Minibinder mutations against an HMA domain-containing protein

Target, an HMA domain-containing protein from Clostridiaceae, possibly one domain of a longer chain: MKSSIKIIGMKTSEDIKKIKNAVASNTGVVACEINKEKGEVSIIYDDYFSKLDKIIDSIELLGYTVV

Starting binder, a minibinder of 94 residues: SLLIRKMYEIFLNHLQNIIRFYFETGDEKKAEKALGRKFRQVREFVSKSKKLKKLAKKYDKEVKKLIKEEDDEEEVLKQAEEMLSEIFNKLENQ

The predicted pose of the binder on its target:
């Protein structure tokens, strides 16, 4: 599965590190690519192990709003 | 309690960000999906109260209607805050 999400509040290199770590902590995530300028995150994952909504929940627990 | 207040502030911040996103972009589909996710999370947080789950489900529908029918972003933000505040005030008083 490949999904693209938009994140409000991702501004700094620290924000990017936190978001990448949260995404990568979900089982089955293969790759995470961030476009800082557009506020977009592309995630490649095996949806047998993790659903996109659970990956999104992990980002939002950090305080970043996903749209 | 302190947990209830903290979670209220987190959910409110997300709700406000989604509403501002809608008024900035006009992207109804993304805004409604994000709103639905927020109100699902609220329902999960108040899951021990059938009454509050029903109220959160009602306000999920009402906020989605409100963003489409009200042109004044600040009025939408105000009403959404009132809806969320009602749920969390009732939770704290139980």
């Amino acid at each position: 599965m490949k999904s693209s999400i938009k994140i409000i509040g991702m501004k700094t290199s620290e924000d990017i590190k936190k978001i990448k770590n949260a995404v990568a902590s979900n089982t089955g995530v293969v790759a995470c690519e961030i476009n800082k300028e557009k506020g977009e995150v592309s995630i490649i994952y095996d949806d047998y192990f993790s659903k996109l909504d659970k990956i999104i929940d992990s980002i939002e627990l950090l305080g970043y709003t996903v749209v | 309690s302190l947990l209830i207040r903290k979670m209220y502030e987190i959910f409110l911040n997300h709700l406000q960000n989604i509403i501002r996103f809608y008024f900035e972009t006009g992207d109804e589909k993304k805004a409604e999906k994000a709103l639905g996710r927020k109100f699902r999370q609220v329902r999960e947080f108040v899951s021990k109260s059938k009454k509050l789950k029903k109220l959160a489900k009602k306000y999920d529908k009402e906020v989605k209607k409100l963003i489409k029918e009200e042109d004044d972003e600040e009025e939408v933000l105000k009403q959404a805050e009132e809806m969320l505040s009602e749920i969390f005030n009732k939770l704290e008083n139980q």

What does the binder hold on to? HMA stands for heavy-metal-associated, a family of small domains, many of which bind metal ions. The site on the target has two characters. One is a helix with an acidic side, carrying D53, D57 and E60 alongside the greasier I56 and L61. The other is a strand edge, where T65, V66 and V67 lie near I8 and K6, with G63 and Y64 in the loop between helix and strand.

How does the starting binder meet it? With two helices. On helix 1, H14 hydrogen-bonds to the backbone of E60 and to T65, N17 hydrogen-bonds to T65, I18 rests on T65, and F21 covers K6, I8 and V67. On helix 2, K30 and A34 touch V67, R37 and K38 form salt bridges with E60, R40 forms one with D57, and Q41 hydrogen-bonds to D57 and E60.

Has any of this been tested at the bench? No: the structures and the changes in binding are all computed, and none is measured.

1. Is the effect of F21→R on affinity positive, negative, or null? Negative, by prediction. In the parent sequence, F21 on helix 1 lies against the target's K6, I8 and V67. R21 still touches V67 but leaves I8 and comes close to K6, and A34 loses its contact with V67. Two positive charges near each other probably repel, and a charged side chain is a poor trade for a greasy ring here. The parent sequence stays as it is.

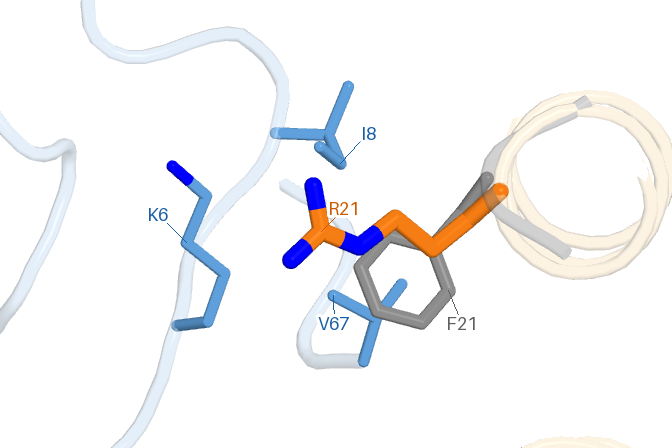
Close-up of F21→R, with the old side chain in gray, the new one in orange and the target's K6, I8 and V67 in blue. Dashes in these pictures mark polar contacts in a single prediction; some don't hold up in repeat predictions, and the text doesn't count them.

2. Is the F21→L variant a weaker or stronger partner for the target? Much weaker, it appears from the modelling. The phenylalanine it replaces covers K6, I8 and V67, while the mutant has no dependable predicted placement, so no new contacts can be read. Leucine is greasy too, so the likely lack is the flat aromatic ring. F21 is kept.

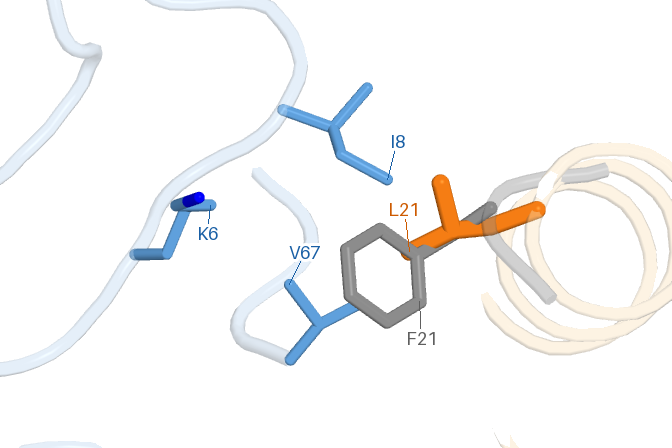
Close-up of F21→L, with the target's K6, I8 and V67.

3. Suppose someone swapped in F21→H. Would that be an upgrade for binding? No, the prediction calls it more of a wash. H21 keeps the contacts with the target's I8 and V67 but gives up K6, and A34 again loses V67. Histidine is more polar than phenylalanine but still has an aromatic ring, which may be why so little changes. With nothing gained, the parent sequence still carries F21.

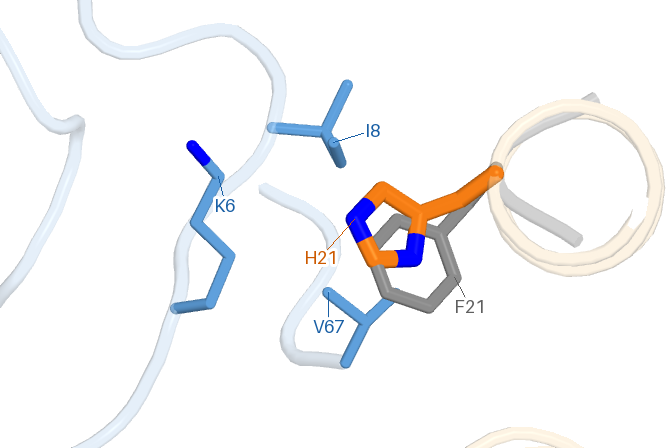
Close-up of F21→H, with the target's K6, I8 and V67.

4. Should I expect N17→F, F21→V and K38→D together to leave binding to the target intact, or change it? Change it, much for the worse, according to the prediction. The parent's N17 hydrogen-bonds to T65 and touches I8, F21 covers the strand edge, and K38 on helix 2 pairs with E60. The mutant's placement is too uncertain to show what replaces them. D38 would put a negative charge where the target is already acidic, a plausible part of the trouble, but the three mutations can't be separated. All three are dropped.

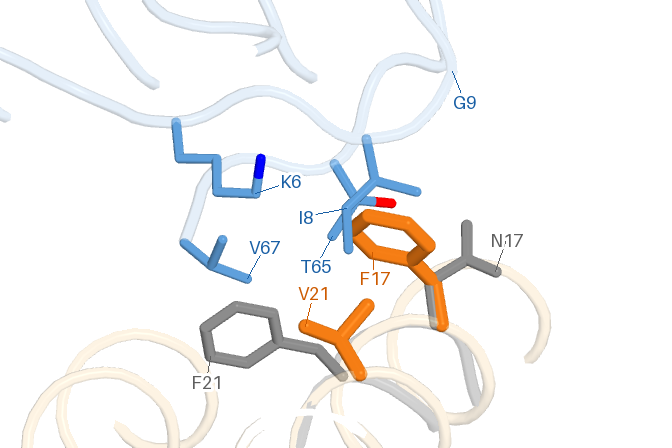
Close-up of N17→F and F21→V, laid onto the earlier design's pose, with the target's K6, I8, G9, T65 and V67.

5. Would E9→Y with I10→M disrupt binding to the target? No, the model expects them to enhance it. Both positions are near the start of helix 1, and neither has a lasting contact in the parent sequence. Y9 still has none, but M10 now rests on the target's L61. A long, flexible, greasy side chain suits a leucine, so that contact may help, though the pair is tried only together. Both mutations enter the parent sequence.

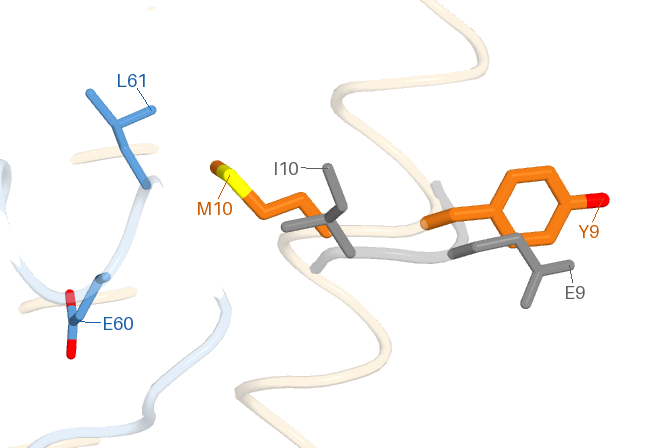
Close-up of E9→Y and I10→M, with the target's E60 and L61.

6. Is the effect of R40→M plus Q41→Y on affinity positive, negative, or null? Negative, in the prediction. On helix 2 of the parent, R40 forms salt bridges with the target's D53 and D57, and Q41 hydrogen-bonds to D57 and E60. M40 makes no lasting contact. Y41 touches D57 and hydrogen-bonds to it but lets go of E60. Losing a positive charge beside two aspartates is the likeliest cost, although the mutations arrive as a pair. R40 and Q41 remain.

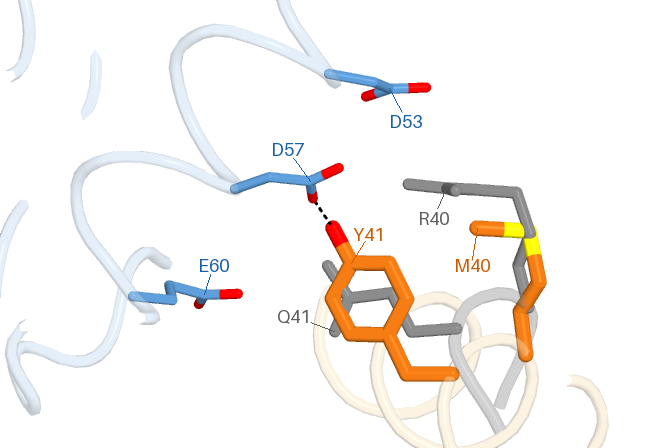
Close-up of R40→M and Q41→Y, with the target's D53, D57 and E60.

7. Is the K30→R, R37→M, Q41→M variant a weaker or stronger partner for the target? Far weaker, it appears from the prediction. R30 does gain a hydrogen bond to the backbone of V67, where K30 made only slight contact. But M37 touches D53 and I56 and has neither R37's salt bridge with E60 nor its hydrogen bond to the backbone of V66, and M41 only grazes the helix that Q41 hydrogen-bonds to. Methionine can't replace charge or hydrogen bonds, which probably outweighs the gain at position 30. The parent sequence is unchanged.

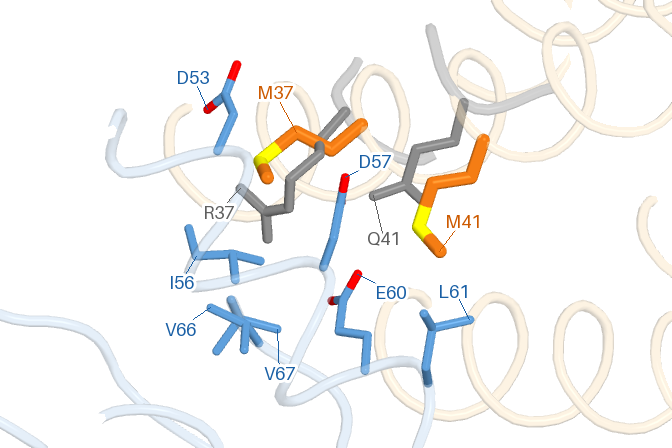
Close-up of R37→M and Q41→M, with the target's D53, I56, D57, E60, L61, V66 and V67.

8. Suppose someone swapped in N17→D, F21→Y and K53→Q. Would that be an upgrade for binding? Yes, a predicted upgrade. D17 keeps the hydrogen bond to T65 and the contact with I8, and Y21 covers the same K6, I8 and V67 as F21 did. Position 53, on helix 3, has no lasting contact before or after. Nearby, H14 exchanges its hydrogen bond to T65 for one to the backbone of Y64 and moves off G63. Tyrosine keeps the ring, but the contacts don't show which mutation helps. All three join the parent sequence.

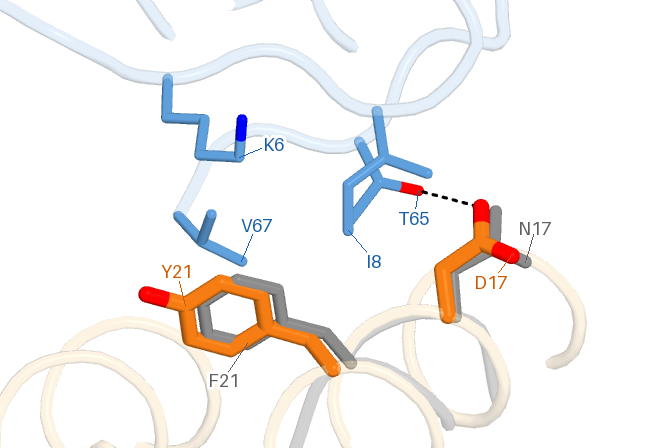
Close-up of N17→D and F21→Y, with the target's K6, I8, T65 and V67.

9. Should I expect H14→T and R37→M to leave binding to the target intact, or change it? Change it, and much for the worse, on the computed evidence. In the parent, H14 hydrogen-bonds to the backbone of E60 and Y64, while R37 pairs with E60 and hydrogen-bonds to the backbone of V66. The mutant gives no reliable placement for either new residue. Threonine is shorter than histidine and methionine has no charge, so both anchors probably weaken, in shares that can't be told apart. H14 and R37 stay.

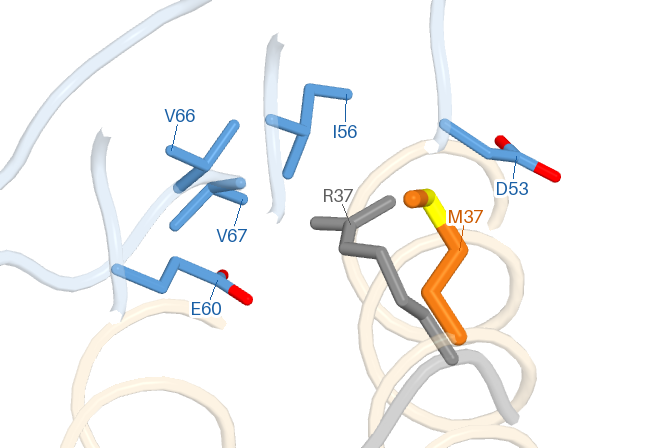
Close-up of R37→M, with the target's D53, I56, E60, V66 and V67.

10. Would H14→Q disrupt binding to the target? No, it is predicted to enhance binding, and by a wide margin. Q14 keeps both hydrogen bonds to the backbone of E60 and Y64 and still touches T65, though no longer E60's side. Around it, M10 reaches G63 and R37 lies against E60. Glutamine is polar and uncharged, which suits backbone hydrogen bonding, but contacts this similar don't fully account for so large a gain. Q14 is carried forward.

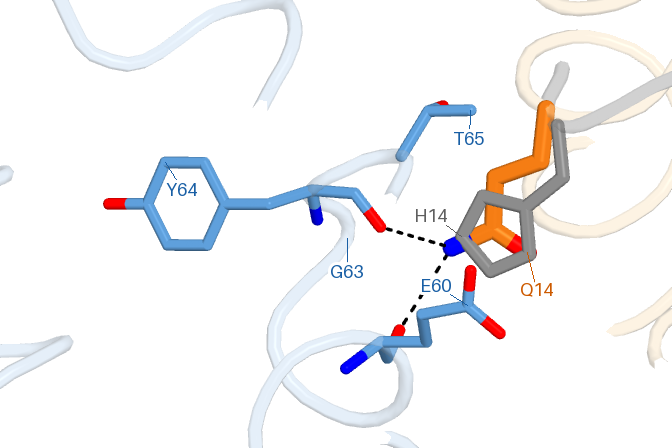
Close-up of H14→Q, with the target's E60, G63, Y64 and T65.

11. Is the effect of Q14→R, Y21→N and A34→I on affinity positive, negative, or null? Strongly negative, the model predicts. The parent's Q14 holds the backbone of E60 and Y64, and Y21 and A34 both touch V67. The mutant's position is unclear, so its contacts can't be read. Asparagine has no ring to lay on V67, and isoleucine is much bulkier than alanine; either could hurt, and the trio doesn't say which does. The parent sequence keeps all three residues.

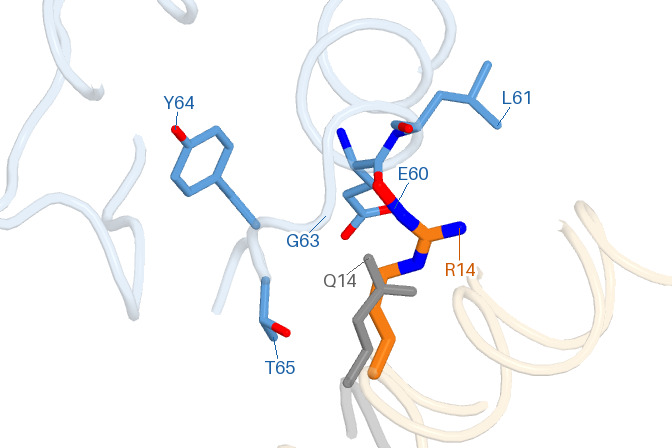
Close-up of Q14→R, with the target's E60, L61, G63, Y64 and T65.

12. Is the I18→T, R37→P, Q41→H variant a weaker or stronger partner for the target? Much weaker, it appears in the prediction. T18 only brushes T65 and V67, and P37 loses the salt bridge with E60 and the hydrogen bond to V66's backbone. H41 keeps D57 but no longer hydrogen-bonds to E60. K38 picks up a hydrogen bond to the backbone of V66, apparently not enough to compensate. Proline fits badly inside a helix and has no charge, so it is a likely culprit among the three. None is kept.

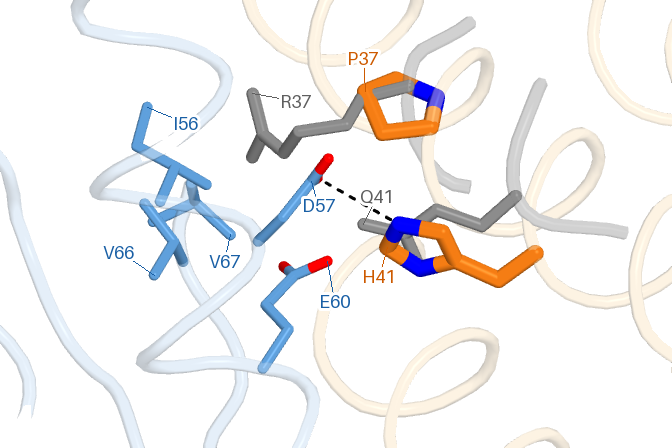
Close-up of R37→P and Q41→H, with the target's I56, D57, E60, V66 and V67.

13. Suppose someone swapped in Q41→R. Would that be an upgrade for binding? No, a downgrade, by prediction. This is puzzling on paper, since R41 forms salt bridges with both D57 and E60, where Q41 has hydrogen bonds, and E44 no longer sits close to the like-charged D57. The one visible loss is R37's packing against E60. The contacts don't really explain the result; perhaps another positive charge adds little beside R37, K38 and R40. Q41 stays.

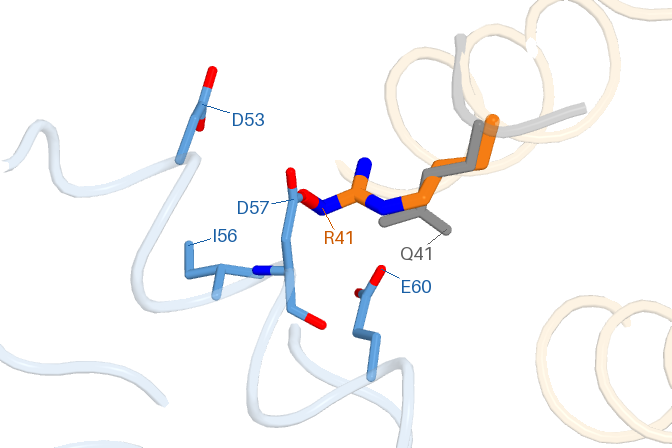
Close-up of Q41→R, with the target's D53, I56, D57 and E60.

14. Should I expect D17→E and A34→G to leave binding to the target intact, or change it? Change it, for the worse, the prediction says. E17 reproduces D17's contacts, touching I8 and T65 and hydrogen-bonding to T65. G34 has no lasting contact, whereas A34 touches V67. Glycine has no side chain to offer a valine, so the loss may lie there, though the pair leaves this open. D17 and A34 remain in the parent sequence.

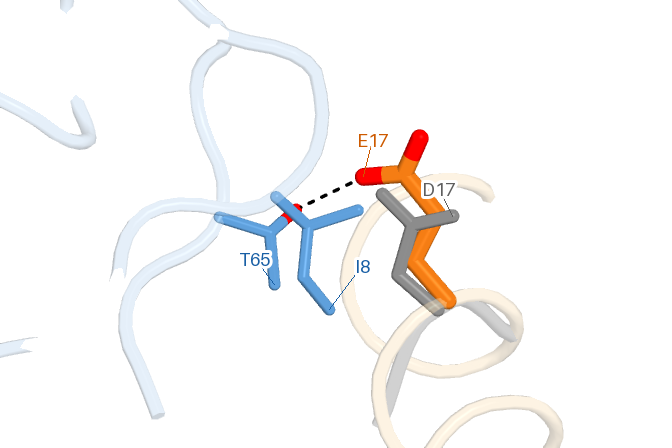
Close-up of D17→E, with the target's I8 and T65.

15. Would R37→Y with R40→L disrupt binding to the target? Yes, binding is badly disrupted in the prediction. Y37 finds new partners, hydrogen-bonding to D57 and to the backbone of D53, but gives up the salt bridge with E60 and the hydrogen bond to V66's backbone. L40 makes no lasting contact where R40 pairs with D57. Two positive charges leave an acidic surface at once, which probably costs more than the tyrosine returns. Both arginines are retained.

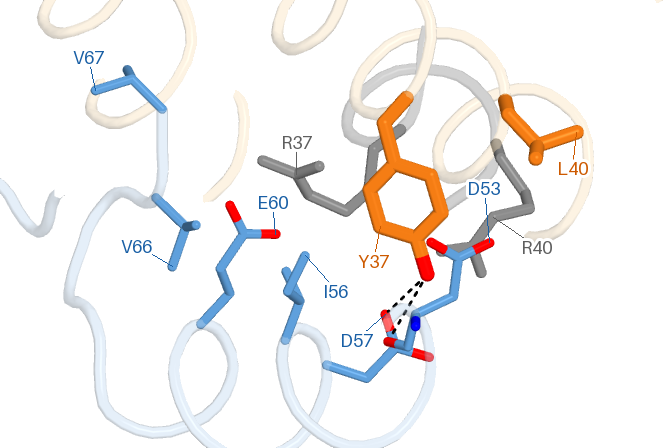
Close-up of R37→Y and R40→L, with the target's D53, I56, D57, E60, V66 and V67.

16. Is the effect of Y21→W and R40→N on affinity positive, negative, or null? Negative, as predicted by the model. W21 touches I8 as well as V67, slightly more than Y21 does. N40, however, has no lasting contact in place of R40's salt bridge with D57, and R37 no longer lies against E60. The missing charge at position 40 is the likelier cause, but the tryptophan isn't cleared, since it is never tried alone. The parent sequence holds.

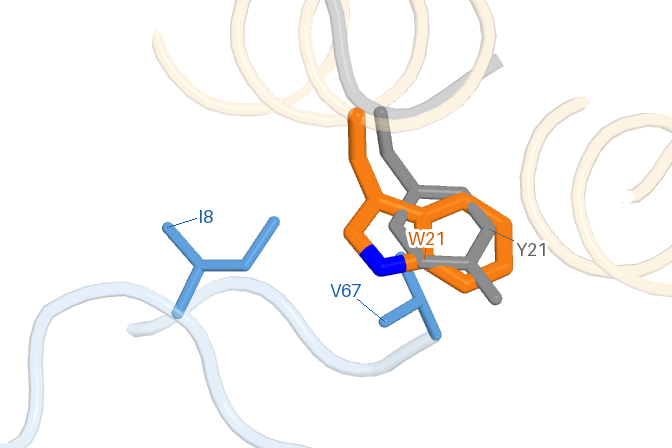
Close-up of Y21→W, with the target's I8 and V67.

17. Is the Q14→R, R40→K, Q41→I variant a weaker or stronger partner for the target? Far weaker, it appears from the computed result. The parent's Q14 holds the backbone of E60 and Y64, R40 pairs with D57, and Q41 hydrogen-bonds to D57 and E60. The mutant can't be placed with any certainty. Lysine at least keeps the positive charge, while isoleucine can't hydrogen-bond through its side chain, so I41 is a reasonable suspect, but only that. All three mutations are discarded.

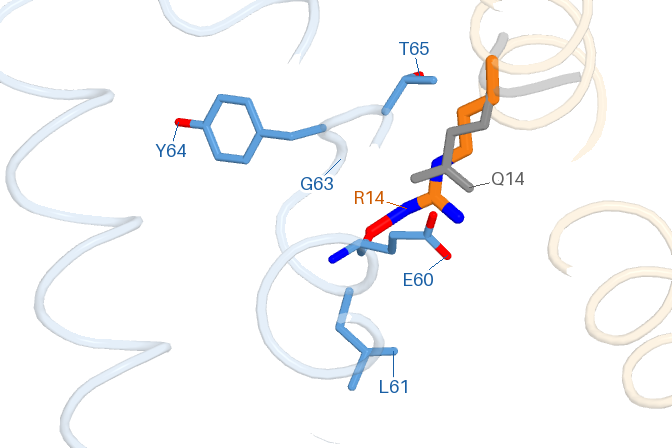
Close-up of Q14→R, with the target's E60, L61, G63, Y64 and T65.

Which design comes out best? The one completed by H14→Q, which also carries E9→Y, I10→M, N17→D, F21→Y and K53→Q. It is predicted to bind far better than the starting binder, with a clearly defined modelled interface. Whether it binds in reality is unknown.

Best design: SLLIRKMYYMFLNQLQDIIRYYFETGDEKKAEKALGRKFRQVREFVSKSKKLQKLAKKYDKEVKKLIKEEDDEEEVLKQAEEMLSEIFNKLENQ

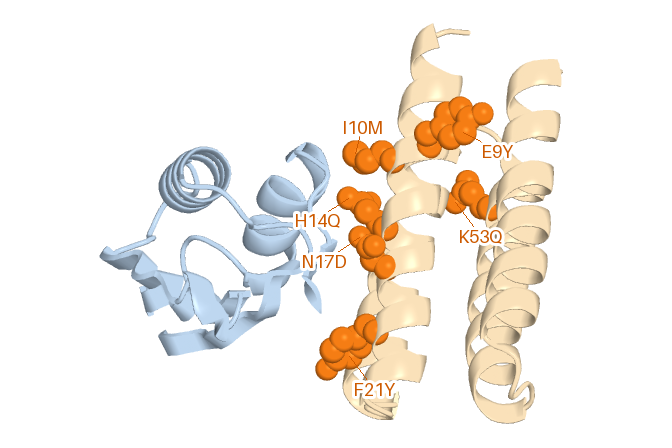
The whole final complex, with the target in pale blue, the binder in pale orange, and the side chains that differ from the start as orange spheres.

So what does this target want from a binder? On helix 1, the predictions favor an aromatic ring at position 21, against I8 and V67: phenylalanine, histidine and tyrosine all hold up, while arginine and leucine fail on their own. Position 14 favors glutamine, polar and uncharged, reaching the backbone of E60 and Y64; arginine there appears only in failing groups. Position 17 favors a small polar residue that hydrogen-bonds to T65, with aspartate doing well in company. A greasy methionine at position 10, near L61 and G63, looks useful, though it is tested only alongside Y9.

On helix 2, the predictions favor positive charge facing the acidic helix. Every mutant that replaces R37 does much worse, and every one that replaces R40 does worse, but always with other changes alongside. K38 plausibly belongs to the same group. Position 41 favors glutamine: even arginine, tried alone with good-looking salt bridges, does worse. Position 34 seems to want something small but not absent, so alanine is the cautious choice.

What is best avoided? Positive charge near K6, negative charge facing D53, D57 and E60, and greasy or helix-breaking residues in place of the arginines. And a longer list of contacts is no guarantee of a better prediction.